Our target is a Crp/Fnr family transcriptional regulator from Paenibacillaceae. The site we're looking at is mostly helical, with a cluster of arginines, a hydrophobic patch of leucines and methionine, and a polar stretch.

Here is the target: MKEILFLRKLPLFEQLSEEEIAEIASLLVIKEYDKGSNLFWEKEEGNELYIIQSGAVKIYRQEEGREIILTVFHAHDYFGEMALFGDQSVRSASASTLDKTKVFILRRVHFLELLQKKPDIFIKILNTTLERLRKANELIADLAFNSANSRVARLLFRLSEEQTGQYVIPLKLTHHQIADMTATTRETVTKILSDMQNRGIIQIIRKQITITDPEELKACASLE

And here is our starting binder, a nanobody: EVQLVESGGGVVQPGGSLRLSCAASGSDFISNFAAWYRQAPGKQRELVALISYSGDPSSADSVKGRFTISRVNAKDTVYLQMNSLRPEDTALYYCYMFFRRRGKDSEYWGQGTLVTVSS

Structure prediction before any mutation:
């Protein structure tokens, strides 16, 4: 009974009748996990969709001995769907609980049957997937800007020469040249140099760059 | 292992010209940018000219109009044409190349080639 009330609140099922919700509930397995439990591991075969009733789950990968958290899901979120479509049945990431977590589990066969019976659910899943893709693209852009910031700072520090207690770059550089030398875009360089100038790290007059705060520039260069 | 092979240094009279060259060997990749530095006796090493992968050159104000950097990417070779040489251009000239491969940065310095301008 509590399960049916919870399922009715999910955007995935919002347009389903009471009878349809009860049918879906009959296909679910309910599990509870202690904090720090792994639900599945990267590269395992996956045949289940998870819906969080309570608690929180991190999605993560391990890279060179380091854990990289891709996202965190909370109550009303679902995950694990990527292994259920197409020829890819392998989990793309690991999932583990951050708190005591209760989930509903839907097997692949029942999930696919549900989609055939209720195509509107597929549209909801597609929209959620597109939103998650947009968020992943935003994260990629943020990481690229931060890495480019360090590369530009390192280039400026390398090219600078000390004159009377101040560092200057002894030749004129276009934003295109800097972008080419740092493997980024001209637009990104323009943003980075504008930010550094606004922060008092550099001064630019007719393409001549002066390092007005070399310690802060060095700090930016080291953030790789 | 990448090695930079420099050539073209020597002794020249004021107003004369020299052309320095620097070729990268041992690399399957073309440098992202290259530069020439020089160091005169008792002075700090200074940047003279640089050139990006696309061939966009820049020269220091002290040599602007007299020195021109260029590159031939097919051979990963960089040149410094030095015209209207002055005694103050006397220095050891170093080639520098920067490579970015699969997100990793590598930089290499040549051993230097001596340019002497004397009357």
């Amino acid at each position: 009974m509590k399960e049916i009330l919870f399922l009715r609140k999910l955007p995935l099922f919002e347009q389903l009748s009471e009878e349809e919700i009860a049918e879906i509930a009959s296909l679910l397995v309910i599990k509870e996990y202690d904090k720090g439990s792994n639900l599945f591991w990267e590269k395992e075969e996956g045949n289940e969709l998870y819906i969080i009733q309570s608690g929180a789950v991190k999605i993560y990968r391990q890279e060179e001995g380091r854990e990289i958290i891709l996202t965190v899901f909370h109550a009303h979120d679902y995950f694990g769907e990527m292994a259920l479509f197409g020829d890819q049945s392998v989990r793309s990431a690991s999932a583990s609980t951050l708190d005591k977590t209760k989930v509903f589990i839907l097997r692949r066969v029942h999930f696919l049957e549900l989609l055939q019976k209720k195509p509107d659910i597929f549209i909801k899943i597609l929209n959620t997937t597109l939103e998650r893709l947009r968020k992943a693209n935003e994260l990629i852009a943020d990481l690229a800007f931060n890495s480019a910031n360090s590369r530009v700072a390192r280039l400026l520090f390398r090219l600078s020469e000390e004159q009377t207690g101040q560092y200057v770059i002894p030749l004129k550089l276009t934003h295109h040249q800097i972008a080419d030398m740092t493997a980024t875009t001209r637009e990104t360089v323009t943003k980075i140099l504008s930010d550094m100038q606004n922060r008092g790290i550099i001064q630019i007059i007719r393409k001549q760059i002066t390092i007005t705060d070399p310690e802060e520039l060095k700090a930016c260069a080291s953030l790789e | 292992e990448v090695q930079l092979v420099e050539s073209g240094g020597g002794v020249v009279q004021p107003g004369g010209s020299l052309r320095l060259s620097c070729a990268a060997s041992g690399s399957d990749f073309i440098s992202n940018f290259a530069a020439w530095y020089r160091q005169a006796p008792g002075k700090q090493r200074e940047l003279v000219a640089l050139i990006s992968y696309s061939g966009d050159p820049s020269s220091a104000d002290s040599v602007k109009g007299r020195f021109t950097i260029s590159r031939v990417n097919a051979k990963d070779t960089v040149y410094l044409q030095m015209n209207s040489l002055r005694p103050e251009d006397t220095a050891l000239y170093y080639c520098y190349m920067f490579f970015r491969r699969r997100g990793k940065d590598s930089e290499y310095w040549g051993q230097g080639t001596l340019v002497t301008v004397s009357s």

Residues are numbered sequentially along each chain, rather than by an antibody scheme. Every structure and every outcome here is computed, not measured.

## Mutant 1: S52K and Y53N

We begin in the binder's CDR2, where Ser52 and the backbone of Tyr53 hydrogen-bond to the target's Asp180. Together, S52K and Y53N are predicted to disfavor binding. No reliable pose emerges. Lysine might seem a natural partner for aspartate, but perhaps it is too long here; we can't separate the two mutations. The starting design remains the current lead.

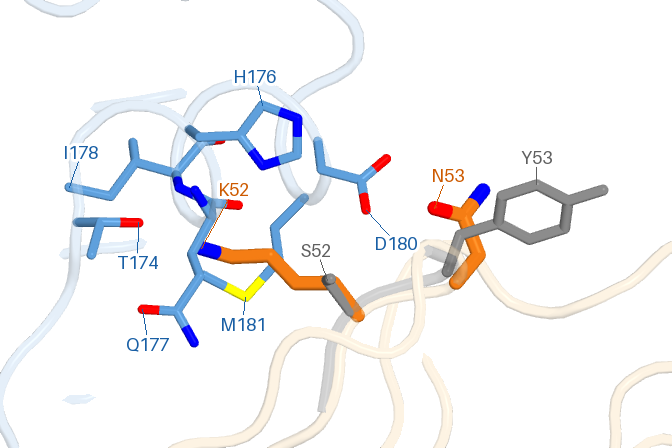
S52K and Y53N, overlaid on the earlier pose, with old side chains gray, new ones orange, and target residues, including Gln177 and Asp180, blue. Throughout, dashed lines are the polar contacts of just the one model drawn; a bond that most other predictions lack is treated as absent in the text.

## Mutant 2: S59V

Further along CDR2, Ser59 only grazes the target's Leu171. When S59V is applied, predicted binding stays about the same. Valine grazes that leucine too, so its extra hydrophobic surface probably goes unused. We keep serine.

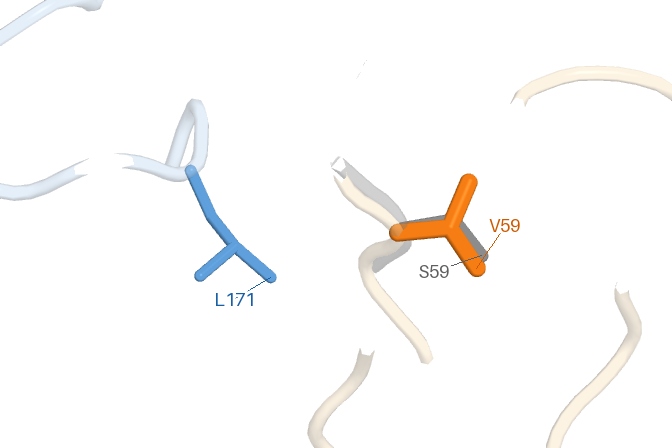
S59V beside target Leu171, with the old binder overlaid on the new pose.

## Mutant 3: L50I and D105S

Leu50 in CDR2 nestles among the target's Leu159, Leu171, Leu173 and Met181, while Asp105 in CDR3 forms a salt bridge with target Arg154. Modelling suggests that L50I with D105S loosens binding relative to the current lead. Without a trustworthy pose, we can only suspect the altered branching, the missing charge, or both.

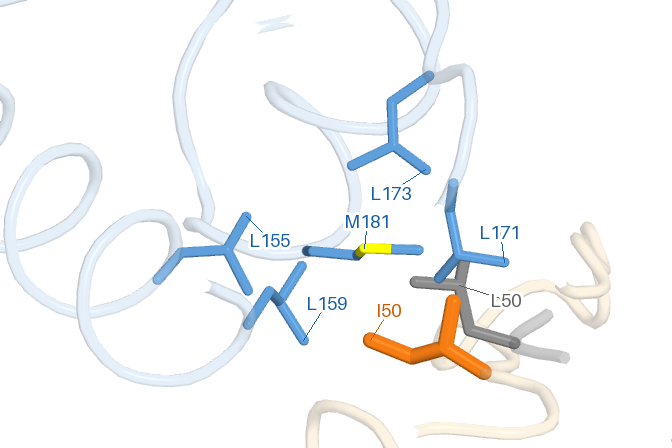
L50I among target Leu155, Leu159, Leu171, Leu173 and Met181.

## Mutant 4: S54L

Ser54 in CDR2 hydrogen-bonds to target Asp180 through both backbone and side chain. Swapping in S54L is expected to leave a weaker binder. Its placement is uncertain, but leucine has no hydroxyl to offer the carboxylate, which plausibly explains the loss.

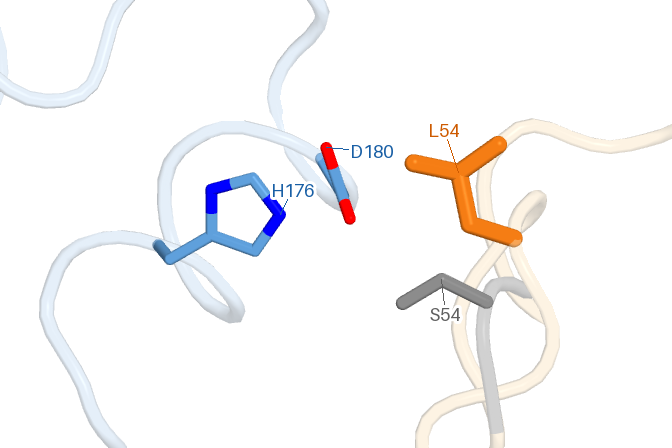
S54L near target His176 and Asp180.

## Mutant 5: S52T and Y53S

Back to the binder's Ser52 and Tyr53, both partners of target Asp180. In this part of the interface, S52T with Y53S is predicted to favor binding, and this becomes the current lead.

Thr52 rests against target Gln177 and Asp180, while Ser53 makes no lasting contact. The binder's Asp56 trades a hydrogen bond to target His176 for one to Gln177, and its Ser54 loses the backbone bond to Asp180. Threonine's methyl may improve the fit, though either mutation could be responsible.

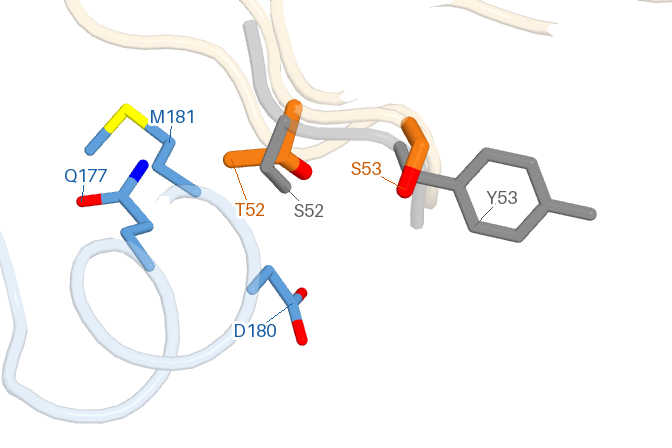
S52T and Y53S with target Gln177, Asp180 and Met181.

## Mutant 6: S58I and F98L

Ser58 in CDR2 lies against target Leu171 and hydrogen-bonds to the backbone of Lys172. Phe98 in CDR3 just brushes target Met181. With S58I and F98L applied, computed binding weakens sharply, and no dependable pose is found. Isoleucine can't make serine's side-chain bond, a possible cause, but Phe98 has changed too.

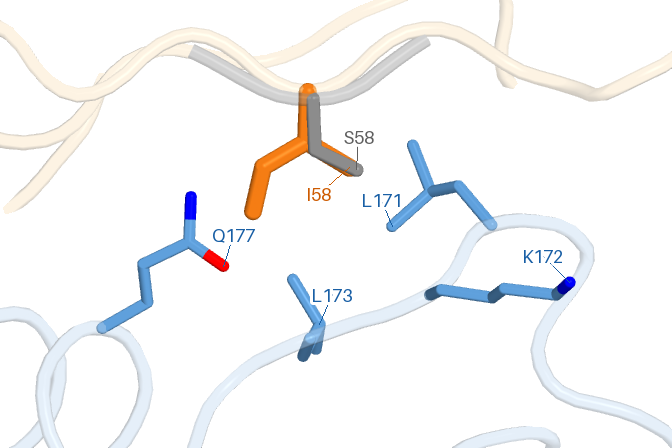
S58I, overlaid on the earlier pose, near target Leu171, Lys172, Leu173 and Gln177.

## Mutant 7: S58G

Now the binder's Ser58, the partner of target Leu171 and Lys172, changes alone. The modelled complex suggests that S58G loosens binding compared with the current lead. Glycine only skims target Leu171 and Gln177, the Lys172 bond disappears, and binder Asp56 loses its backbone bond to Gln177. Serine's hydroxyl may be anchoring the loop.

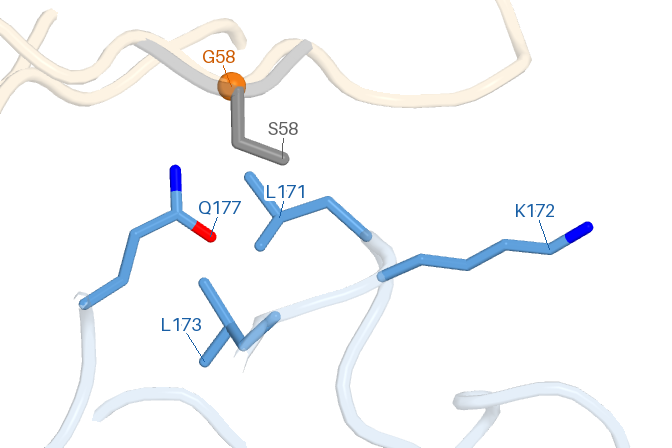
S58G with target Leu171, Lys172, Leu173 and Gln177.

## Mutant 8: I30S

Ile30 in CDR1 has no persistent contact with the target. Swapping in I30S leaves a binder predicted to be about equally good. Serine doesn't engage the target either, which probably explains the indifference. A hydrogen bond appears between binder Tyr96 and target Arg158 without evident benefit, and we keep isoleucine.

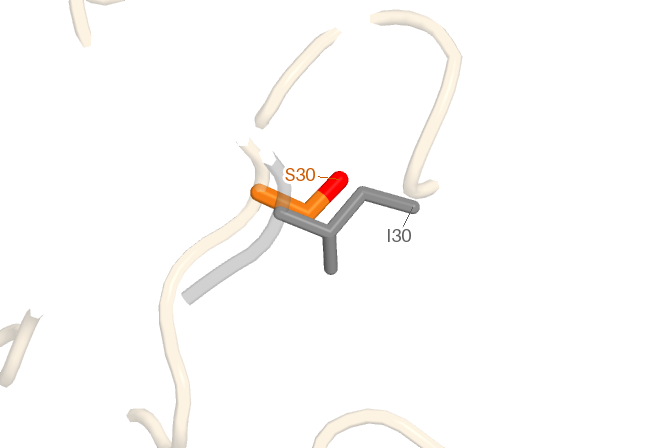
I30S, with no target residue close enough to draw.

## Mutant 9: D105E and E107D

In CDR3, Asp105 and Glu107 form salt bridges with target Arg154 and Arg158, respectively. Exchanging the acids, D105E with E107D, is predicted to favor binding, and we carry both forward.

Glu105 now lies along Arg154 and bridges both arginines, while Asp107 hardly reaches Arg158. Binder Tyr96 also gains a hydrogen bond to Arg158. Notice that net charge hasn't changed, so the pair probably helps by placing that charge better.

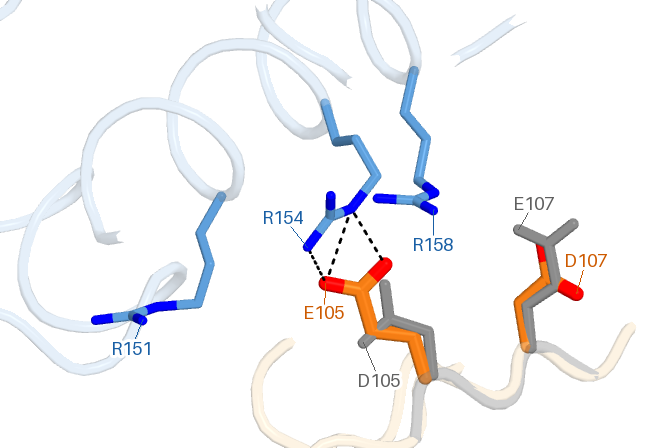
D105E and E107D near target Arg151, Arg154 and Arg158, with the old binder overlaid on the new pose.

## Mutant 10: F98W and D107Q

In the current lead's CDR3, Phe98 leans on target Arg158, and Asp107 touches it lightly. When F98W and D107Q are applied, binding is expected to weaken.

Trp98 shifts to target Arg154 and Leu155. Arg158 gains a hydrogen bond with Gln107 and packing from binder Tyr96, but loses its salt bridge to binder Glu105. The new contacts apparently don't repay that loss, whichever mutation causes it.

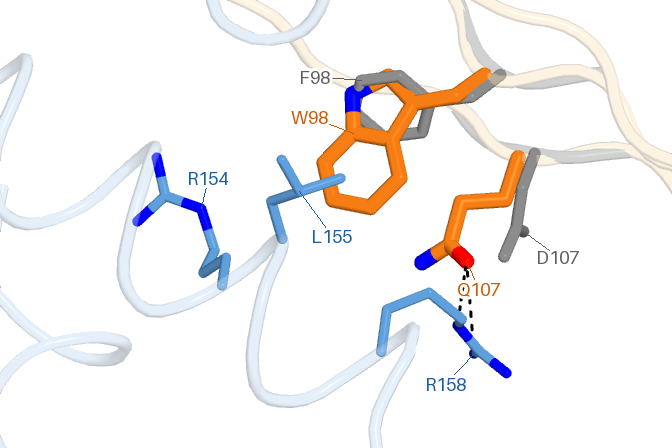
F98W and D107Q with target Arg154, Leu155 and Arg158.

## Mutant 11: S58L

The binder's Ser58 still touches target Leu171 and bonds to the Lys172 backbone. The model suggests that S58L, versus the current lead, loosens binding.

Leucine contacts Leu171 and Gln177 on the target but can't supply that bond. Binder Leu50 loses target Leu173, and binder Thr52 gives up packing against Gln177 and Asp180 for a hydrogen bond to Asp180. Smaller and larger replacements both fare worse, which points to serine's hydroxyl.

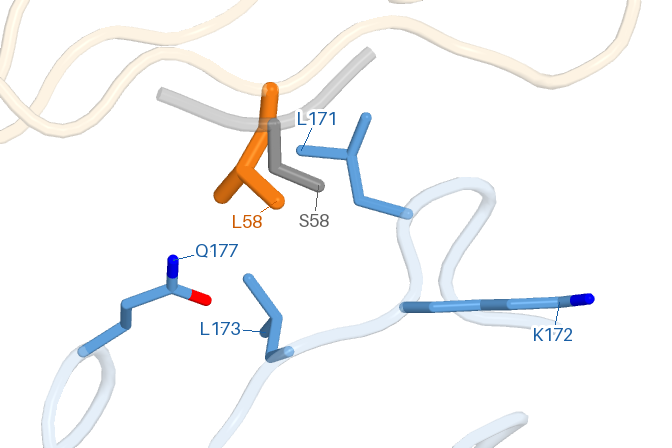
S58L beside target Leu171, Lys172, Leu173 and Gln177.

## Mutant 12: T52H

Thr52 in CDR2 now fits against target Gln177, Asp180 and Met181. Swapping in T52H gives a predicted weaker binder.

Histidine keeps Asp180 and Met181, but its binder neighbours suffer: Leu50 loses target Leu173, and Ser54 and Ser58 lose their hydrogen bonds. New links, from binder Asp61 to target Lys172 and binder Arg100 to the Met181 backbone, don't compensate. The ring probably displaces the loop.

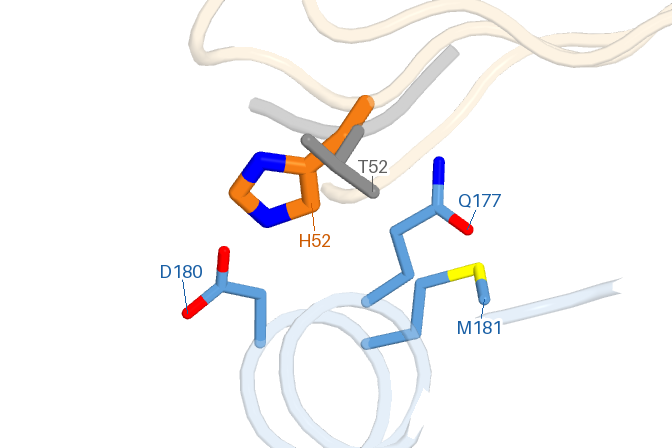
T52H with target Gln177, Asp180 and Met181.

## Mutant 13: T52Y

Take that same threonine, against target Gln177, Asp180 and Met181, and make it tyrosine. T52Y is predicted to strongly disfavor binding. We have no convincing pose to inspect, but crowding would fit the results with histidine and lysine as well.

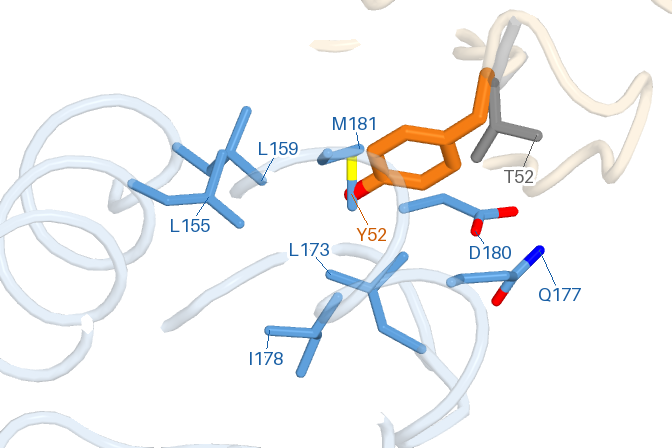
T52Y, overlaid on the earlier pose, among target residues including Gln177, Asp180 and Met181.

## Mutant 14: R100Y

Arg100 in CDR3 presses against target Arg151, with its charge close to both Arg151 and Arg154. When R100Y is applied, binding is expected to strengthen, and this becomes the current lead.

Tyrosine hydrogen-bonds to Arg151 and packs against it and target Ala183. In CDR1, Asn32 gains a bond to the target's Asp180 backbone and contact with Met181. We have likely exchanged repulsion for useful contacts.

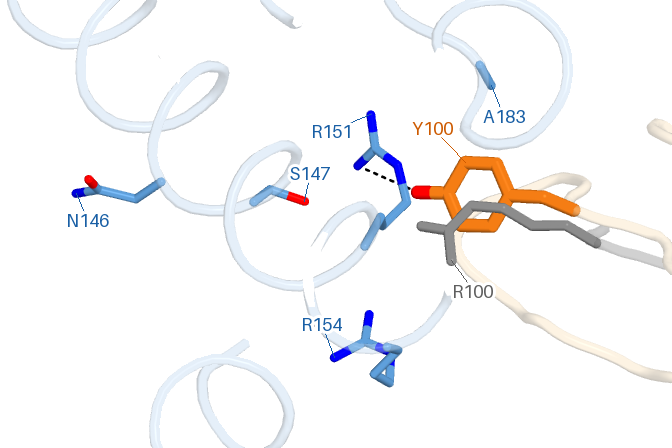
R100Y near target Ser147, Arg151, Arg154 and Ala183.

## Mutant 15: D56I and Y100R

Asp56 in CDR2 hydrogen-bonds to target His176 and holds Gln177 through packing and a backbone bond, though it sits near the like-charged Asp180. Binder Tyr100 engages target Arg151 and Ala183. The modelled complex suggests that D56I with Y100R greatly loosens binding.

Ile56 keeps the Gln177 contacts and touches His176 without bonding to it. Arg100 brings back the repulsion, and binder Asn32 loses its new contacts. Undoing R100Y presumably explains part of the drop; isoleucine's share isn't isolated.

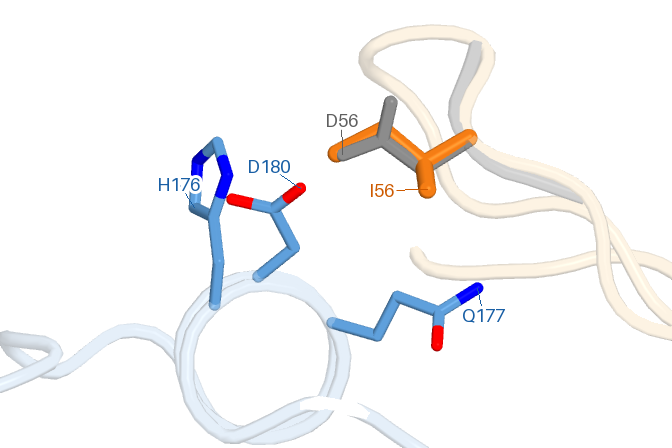
D56I with target His176, Gln177 and Asp180.

## What this target wants

The best design is mutant 14, carrying S52T, Y53S, R100Y, D105E and E107D. It is predicted to bind far better than the start, with a confidently modelled interface.

Here is its sequence: EVQLVESGGGVVQPGGSLRLSCAASGSDFISNFAAWYRQAPGKQRELVALITSSGDPSSADSVKGRFTISRVNAKDTVYLQMNSLRPEDTALYYCYMFFYRRGKESDYWGQGTLVTVSS

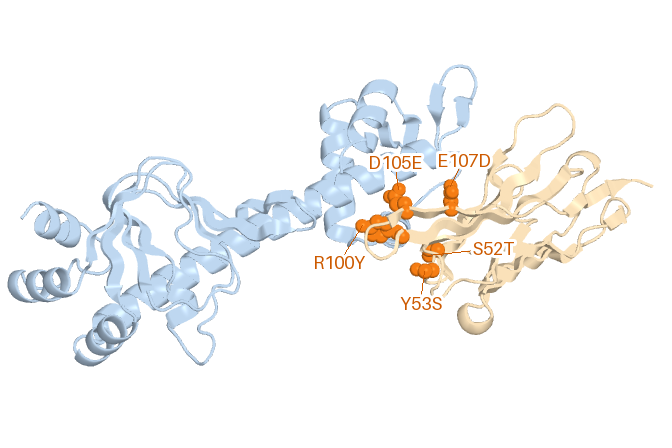
The final complex, with the target pale blue, the binder pale orange, and side chains that differ from the start as orange spheres.

So what do the predictions favor? Over the target's leucines and Met181, the binder keeps hydrophobic side chains: Phe33, framework Leu47 and Leu50. In CDR2, the predictions favor small polar residues: threonine at 52, and serines at 54 and 58 for bonding to target Asp180 and the Lys172 backbone. Binder Asp56 holds target His176 and Gln177, though it is never tested alone.

Facing the target's arginines, they favor a CDR3 with tyrosine at 100 and a glutamate at 105 that reaches both Arg154 and Arg158, supported by the binder's Tyr96 and Phe98. And they argue against bulk at binder position 52, removing the hydroxyls at 54 and 58, and positive charge at 100.